User: The target is a nuclear transport factor 2 family protein from Pseudoalteromonas. Its site spans helices, strands and loops, mixing methionines and other hydrophobic residues with charged, mostly basic ones.

Target: MTEQERGASQVVDKLILAYNDRNIEAFLDLYAEDVAFYMYPQTLMFTGKKKLIERYGLMFKKTKCLKSTSLKRIIHGNIVIDHESSQVCFNDAGKVDKYSEFVTSYQIDDGKIRKVVFFK

Starting nanobody: QVQLVESGGGLVQPGRSLRLSCAASGYILRAFEVAWYRQAPGKQRELVASIFFFGFTDYADSVKGRFTISRDNGKNTVYLQMNSLKPEDTAVYYCNVDERKYWGQGTQVTVSS

Folding the sequences together gives this model.
């Protein structure tokens, strides 16, 4: 695993930690200003940190728990592909309201996430 | 081309139920906030219920406990279950996706004796 690959993987680790802490500042700091989010295969969802703040700021405010766990990871160059499980609590941190699994890819440029693709 | 098609409206007596559907093509509903709005004659369009990408739901006070928004991602469809209908619920109901960007044609709900 190259130094670039180790760095890219570490960015995604920090992202999961920030997400699980619902730490909006740490979360946003991991993204490039011009980040683009896609739904597979190529549907653009949004670009830029303004939309990112609106989307995840609301999520972090409305939830009582978030727990994302990386189950399997592929690392190649500046690309990280993560198979993740996710748990969300809306009303009580001790009661999970939603459980899901998904695959997400991340493109890491200069230590920041520049492209995200959600699969399914 | 994004298309939203509402259905399920009609004329019903007070206390009855209706289920509205919003089916989408050209857009993946699970990725976005989906909301139901309604507009009564001579009134402004008002938010009724929302379902967010992460599954959280929110309701106007006037419908809380009576209406339920839900989503079937496999059918790319959002529903509004309306129970215990009142004459005050009479309106055209609109489906909205992506924070007022895309709208359906509306479906009429009339609650009358």
């Amino acid at each position: 695993m190259t130094e670039q690959e180790r760095g890219a993987s570490q960015v995604v680790d920090k992202l999961i930690l920030a997400y699980n802490d619902r730490n909006i500042e740490a979360f946003l700091d991991l993204y490039a200003e011009d980040v683009a989010f896609y739904m597979y295969p190529q549907t653009l969802m949004f670009t830029g940190k303004k939309k990112l703040i609106e989307r995840y700021g609301l999520m972090f405010k409305k939830t009582k728990c978030l727990k994302s766990t990386s189950l399997k990871r592929i690392i190649h160059g500046n690309i990280v592909i993560d198979h993740e499980s996710s748990q969300v609590c809306f009303n009580d941190a001790g009661k999970v309201d939603k459980y899901s699994e998904f695959v997400t890819s991340y493109q890491i440029d200069d230590g920041k996430i520049r492209k995200v693709v959600f699969f399914k | 081309q994004v298309q939203l098609v509402e259905s399920g409206g009609g004329l019903v007596q007070p206390g009855r139920s209706l289920r509205l559907s919003c089916a989408a093509s050209g857009y993946i509903l699970r990725a976005f906030e989906v909301a139901w709005y309604r507009q009564a004659p001579g009134k402004q369009r008002e938010l009724v219920a929302s379902i967010f990408f992460f599954g959280f739901t929110d309701y106007a006070d006037s419908v809380k406990g009576r209406f339920t928004i839900s989503r079937d991602n496999g059918k790319n469809t959002v529903y509004l279950q309306m129970n215990s209908l009142k004459p005050e619920d009479t309106a055209v109901y609109y489906c909205n996706v992506d924070e007022r960007k895309y709208w359906g044609q509306g479906t009429q709900v009339t609650v009358s004796s």

How do they meet?

Model: Mainly through the binder's CDR1 and phenylalanine-rich CDR2. Numbering is sequential along each chain, not an antibody scheme. All structures and binding effects here are computed, with nothing measured experimentally.

User: Binder Ile28 touches target Met39, Phe32 touches Met45, and Phe54 meets Met59, Lys62, Thr63 and Phe90. How does I28R+F32L+F54R alter recognition?

Model: Predicted recognition worsens sharply, with no reliable pose. Two arginines replacing hydrophobic contacts may suit this basic site poorly.

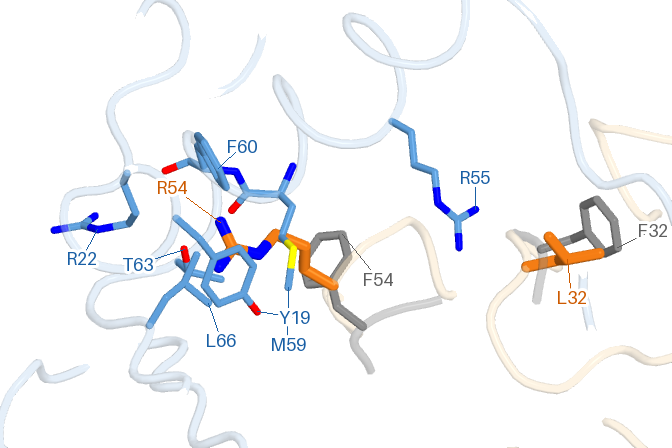
F54R and F32L overlaid near target Arg55 and Met59, with old side chains gray, new ones orange and target residues blue. In every panel, a dashed line is a polar contact in that particular model; some don't hold up in repeat predictions, and the text doesn't count them.

User: Binder Phe56 rests against target Lys62 and Phe90. If we introduce F32V+F54Y+F56I, should we expect improvement?

Model: No, expect a steep decline. Placement becomes uncertain, perhaps because small branched residues cover less surface than rings.

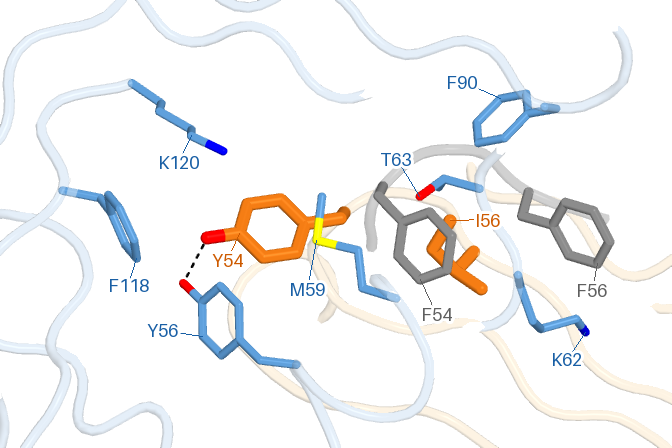
F54Y and F56I near target Met59, Lys62 and Phe90.

User: Binder Arg30 hydrogen-bonds to target Lys120's backbone, while Phe32 touches target Met45. Might R30Y+F32L bind more poorly?

Model: No, it is predicted to bind better and becomes the incumbent. The binder shifts: Tyr30 takes over target Met45 and makes a backbone hydrogen bond to target Arg55, while Leu32 meets target Glu54 and Arg55. This apparently outweighs contacts lost by binder Ile28, Ala31 and Phe54.

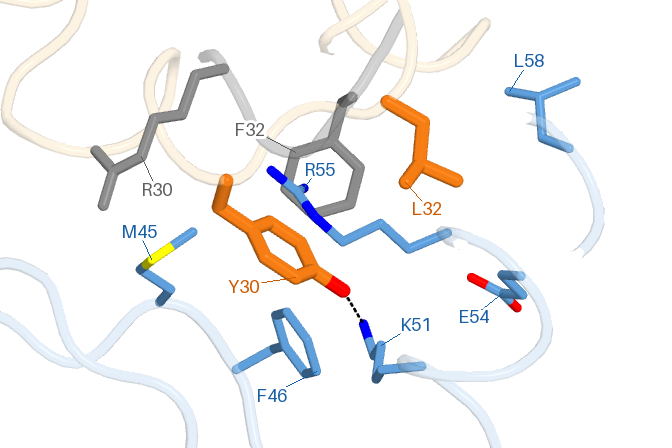
R30Y and F32L near target Met45, Glu54 and Arg55.

User: Binder Gly55 only grazes target Phe90 and Lys98. Estimate whether Y30W+L32S+G55L, which also replaces both new residues, improves, impairs or maintains binding.

Model: It likely impairs predicted binding severely, leaving no dependable pose. Serine may sacrifice packing, while tryptophan and leucine may crowd the loops.

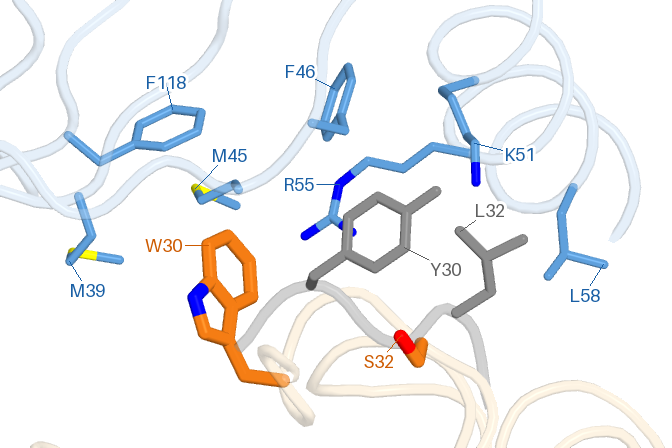
Y30W and L32S overlaid near target Met45 and Arg55.

User: Binder Leu32 lies against target Glu54 and Arg55, and Phe52 against target Leu58. Does L32G+F52H leave affinity intact?

Model: No, predicted affinity drops greatly, and the pose is unresolved. Both changes remove hydrophobic surface, a plausible cause.

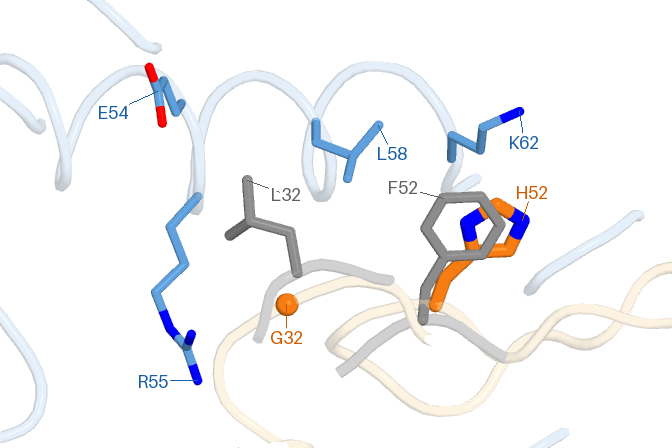
L32G and F52H overlaid near target Arg55 and Leu58.

User: What would you expect from L32F+F52H+G55N, which alters those same contacts and the binder's glycine?

Model: Probably much weaker binding, with no settled pose predicted. Restoring the original ring at binder position 32 does not offset whatever histidine and asparagine cost.

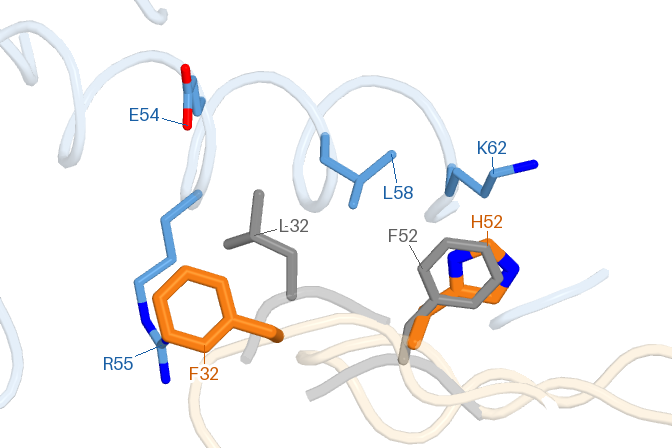
L32F and F52H overlaid near target Glu54 and Leu58.

User: Binder Phe54 now touches target Leu58, Met59, Lys62 and Thr63. How does Y30R+L32F+F54N alter recognition?

Model: Modelled recognition worsens greatly, without a clear pose. This is the starting sequence with Asn54, which is probably too small and polar for that patch.

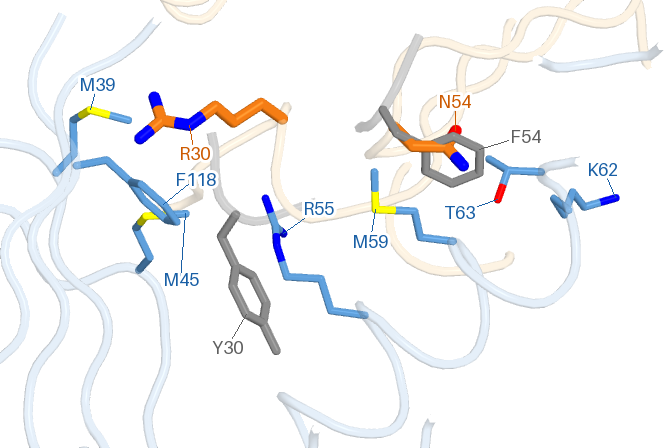
F54N and Y30R overlaid near target Met45 and Met59.

User: Binder Tyr30 contacts target Met45 and Arg55, Ala31 brushes Arg55, and Phe56 meets Lys62 and Phe90. Should we expect Y30M+A31D+F56W to improve things?

Model: No, expect a large decline. Binder Asp31 forms a salt bridge with target Arg55, and Trp56 keeps the old partners. But the pose shifts, moving Met30 to target Met39 and Lys120 and undoing binder Leu32's packing. The bridge apparently cannot pay for that rearrangement.

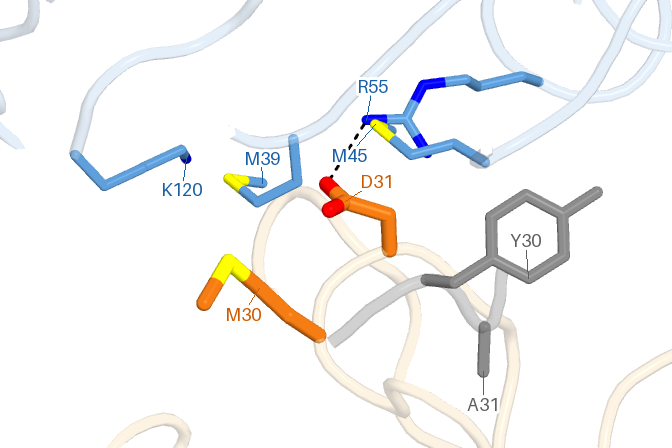
Y30M and A31D near target Met39, Met45 and Arg55.

User: Might L32E+F54W+F56V bind more poorly? It replaces the binder's packing along the target helix, from Glu54 to Lys62, and on target Phe90.

Model: Yes, far poorer binding is expected, with no trustworthy pose. Glutamate may be repelled by target Glu54, and valine offers little surface. Tryptophan's own effect cannot be separated.

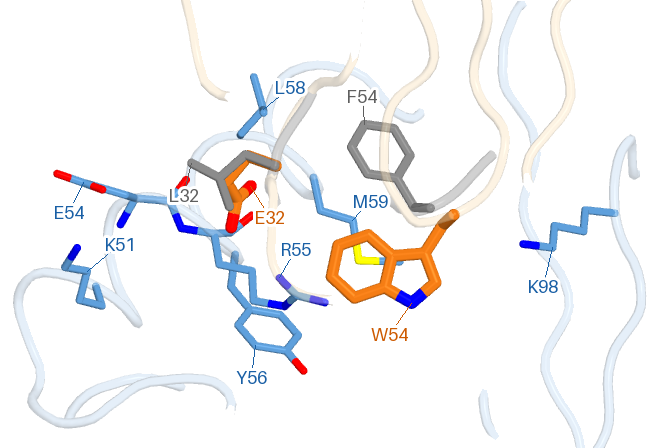
F54W and L32E overlaid near target Glu54 and Met59.

User: Binder Thr57 has no lasting contact, whereas Tyr30 and Leu32 both engage target Arg55. Does Y30R+L32F+T57I leave affinity intact?

Model: No, computed affinity drops. Much of the starting arrangement returns, including binder Phe32 on target Met45, while Ile57 stays uninvolved. Undoing the earlier gain probably explains the loss.

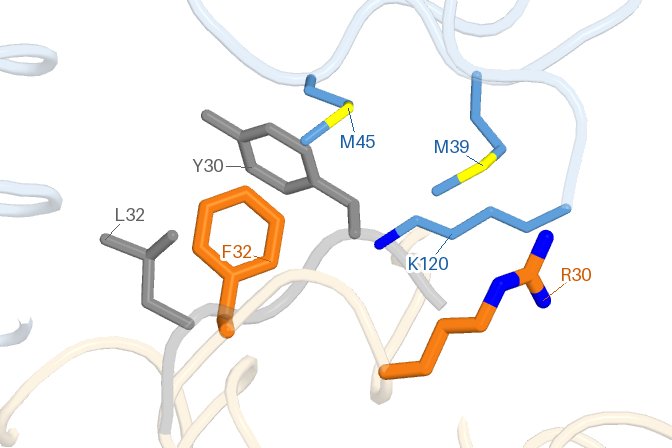
Y30R and L32F near target Met39, Met45 and Lys120.

User: Binder Leu29 lacks a steady partner, while Phe52 and Phe54 share target Leu58. What should L29F+F52H+F54Y do to binding strength?

Model: The prediction is a major weakening, with placement uncertain. More polar rings may fit poorly, or the bulkier Phe29 may distort CDR1.

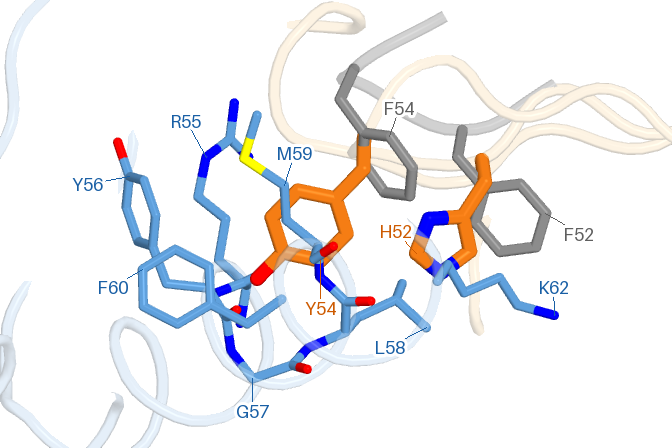
F54Y and F52H overlaid near target Leu58 and Met59.

User: How does F52H+F54Q+F56L, replacing the binder rings on target Leu58, Met59, Lys62 and Phe90, alter recognition?

Model: Recognition is predicted to worsen drastically, and no convincing pose emerges. Losing three phenylalanines probably strips away too much packing.

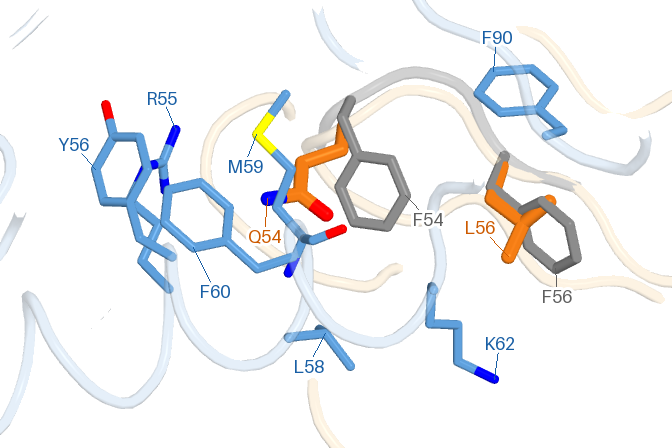
F54Q and F56L overlaid near target Met59 and Phe90.

User: Binder Phe53 touches target Arg55 and Met59, beside Phe52 on target Leu58. Should we expect improvement from L29I+F52W+F53Y?

Model: No, expect a large decline. Both rings keep their partners, binder Tyr53 adds a hydrogen bond to target Arg55's backbone, and Ile29 stays unengaged. These contacts do not explain the loss.

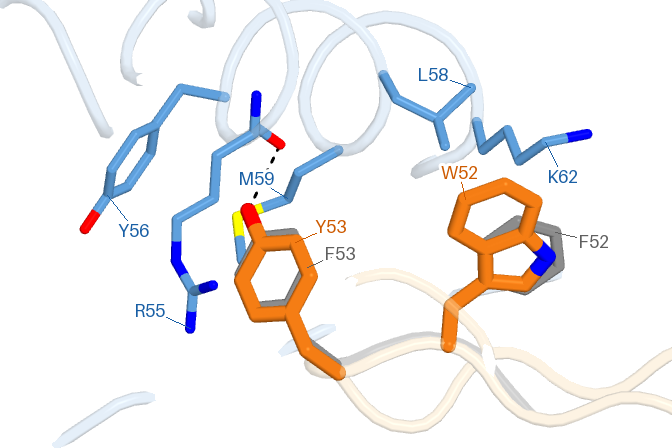
F53Y and F52W near target Arg55, Leu58 and Met59.

User: Binder Phe54 covers the patch around target Met59, Gly55 skims Lys98, and Phe56 touches Lys62 and Phe90. Might F54W+G55E+F56Y bind more poorly?

Model: No, better binding is predicted, making this the incumbent, with Tyr30 and Leu32 retained. Binder Trp54 keeps the patch and also reaches target Phe90, Glu55 forms a salt bridge with target Lys98, and Tyr56 holds only Phe90. Broader packing and complementary charge plausibly help, though no change is isolated.

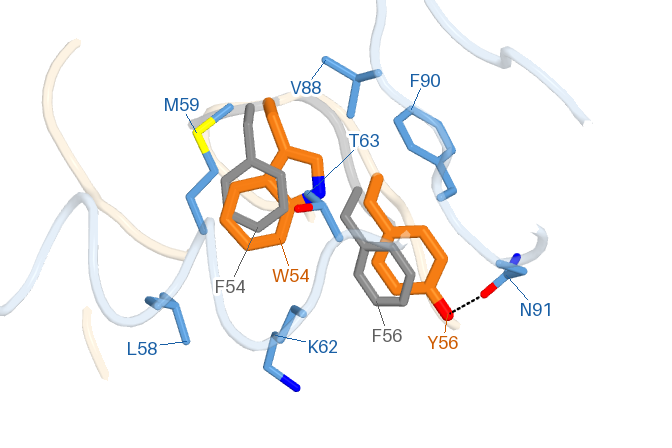
F54W and F56Y near target Met59, Lys62 and Phe90.

User: Binder Tyr30 now touches target Met39, Thr43 and Met45; Leu32 meets target Glu54 and Arg55; Phe53 meets target Arg55 and Met59. Estimate whether Y30R+L32F+F53D improves, impairs or maintains binding.

Model: It likely improves modelled binding, and becomes the incumbent. In a shifted pose, binder Asp53 and Glu99 form salt bridges with target Arg55 and Lys51 respectively. Binder Arg30 regains target Lys120's backbone and Phe32 covers target Thr43 and Met45, although Trp54 leaves target Lys62 and Thr63. The same reversions fare worse alongside T57I, so their value seems to depend on CDR2.

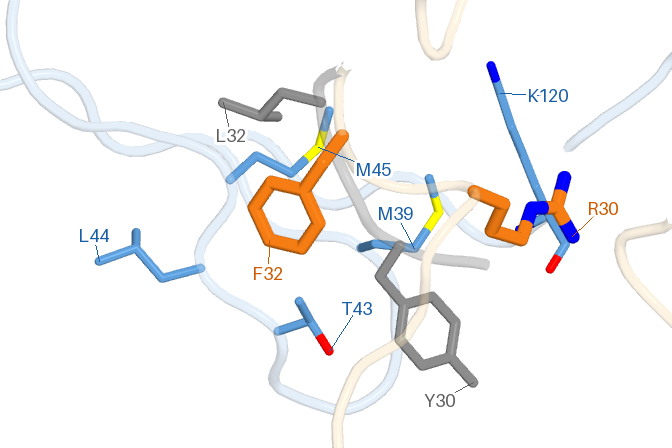
Y30R and L32F near target Thr43, Met45 and Lys120.

User: Binder Ile28 touches target Thr43, Phe52 touches target Leu58, and Arg100 has no stable partner. Does I28K+F52R+R100G leave affinity intact?

Model: Yes, predicted affinity is about the same, so the incumbent stays. Binder Lys28 meets target Met39 and hydrogen-bonds to target Tyr40's backbone, while Arg52 scarcely reaches Leu58. Gain and loss may cancel.

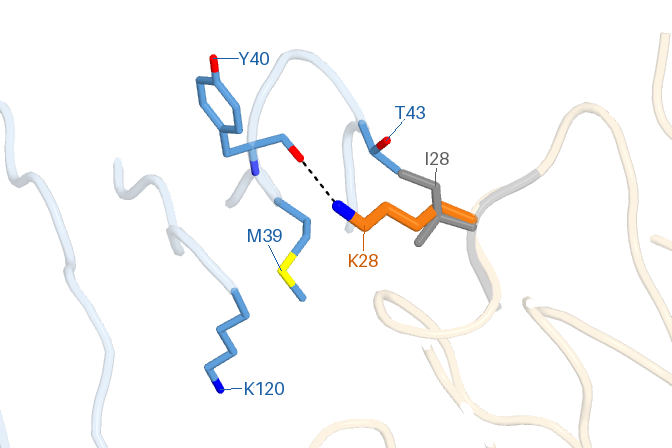
I28K near target Met39, Tyr40 and Thr43.

User: Binder Arg30 bonds to target Lys120, Tyr56 touches target Lys62 and Phe90, and Glu99 pairs with target Lys51 near Glu54. What would you expect from R30Q+Y56F+E99L?

Model: Weaker binding is expected. Binder Phe56 keeps the packing and Gln30 touches target Met39, but the backbone hydrogen bond and salt bridge disappear. That probably outweighs relieving repulsion from target Glu54.

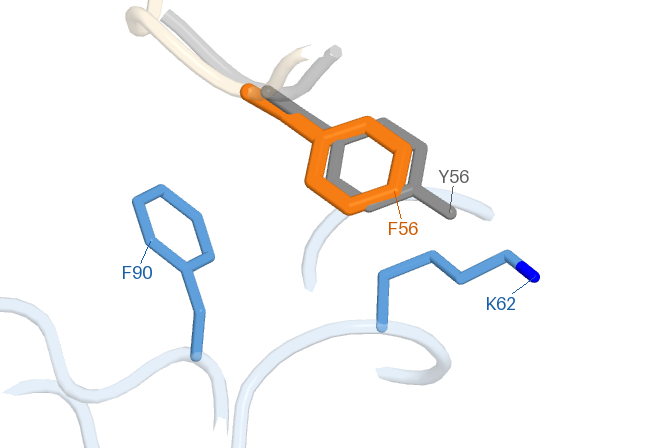
Y56F near target Lys62 and Phe90.

User: Which design is best overall?

Model: The incumbent, which differs from the start by F53D+F54W+G55E+F56Y and is predicted to bind far better.

Final nanobody: QVQLVESGGGLVQPGRSLRLSCAASGYILRAFEVAWYRQAPGKQRELVASIFDWEYTDYADSVKGRFTISRDNGKNTVYLQMNSLKPEDTAVYYCNVDERKYWGQGTQVTVSS

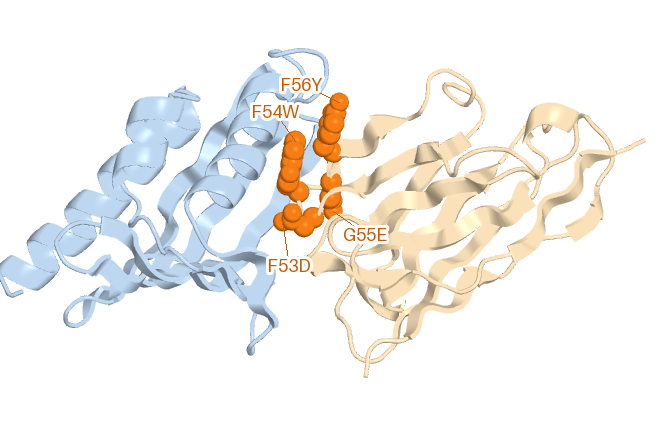
The final complex, with the target pale blue, the binder pale orange and side chains differing from the start as orange spheres.

User: What does this target want from a binder?

Model: The predictions favor aromatic packing flanked by acidic residues. In CDR2, that means Trp54 on target Leu58, Met59 and Phe90, and a ring at 56 on target Lys62 and Phe90. Binder Asp53, Glu55 and Glu99 face target Arg55, Lys98 and Lys51 respectively, though Glu55 ends up packing without a salt bridge. In CDR1, Phe32 covers target Thr43 and Met45 while Arg30 bonds to the target backbone; Tyr30 with Leu32 suits another pose.

The predictions disfavor variants with small or polar residues at binder position 32, nonaromatic ones at 54 or 56, or histidine at 52, although arginine there is tolerated in one combination. Because the changes come in groups, these preferences remain inferences.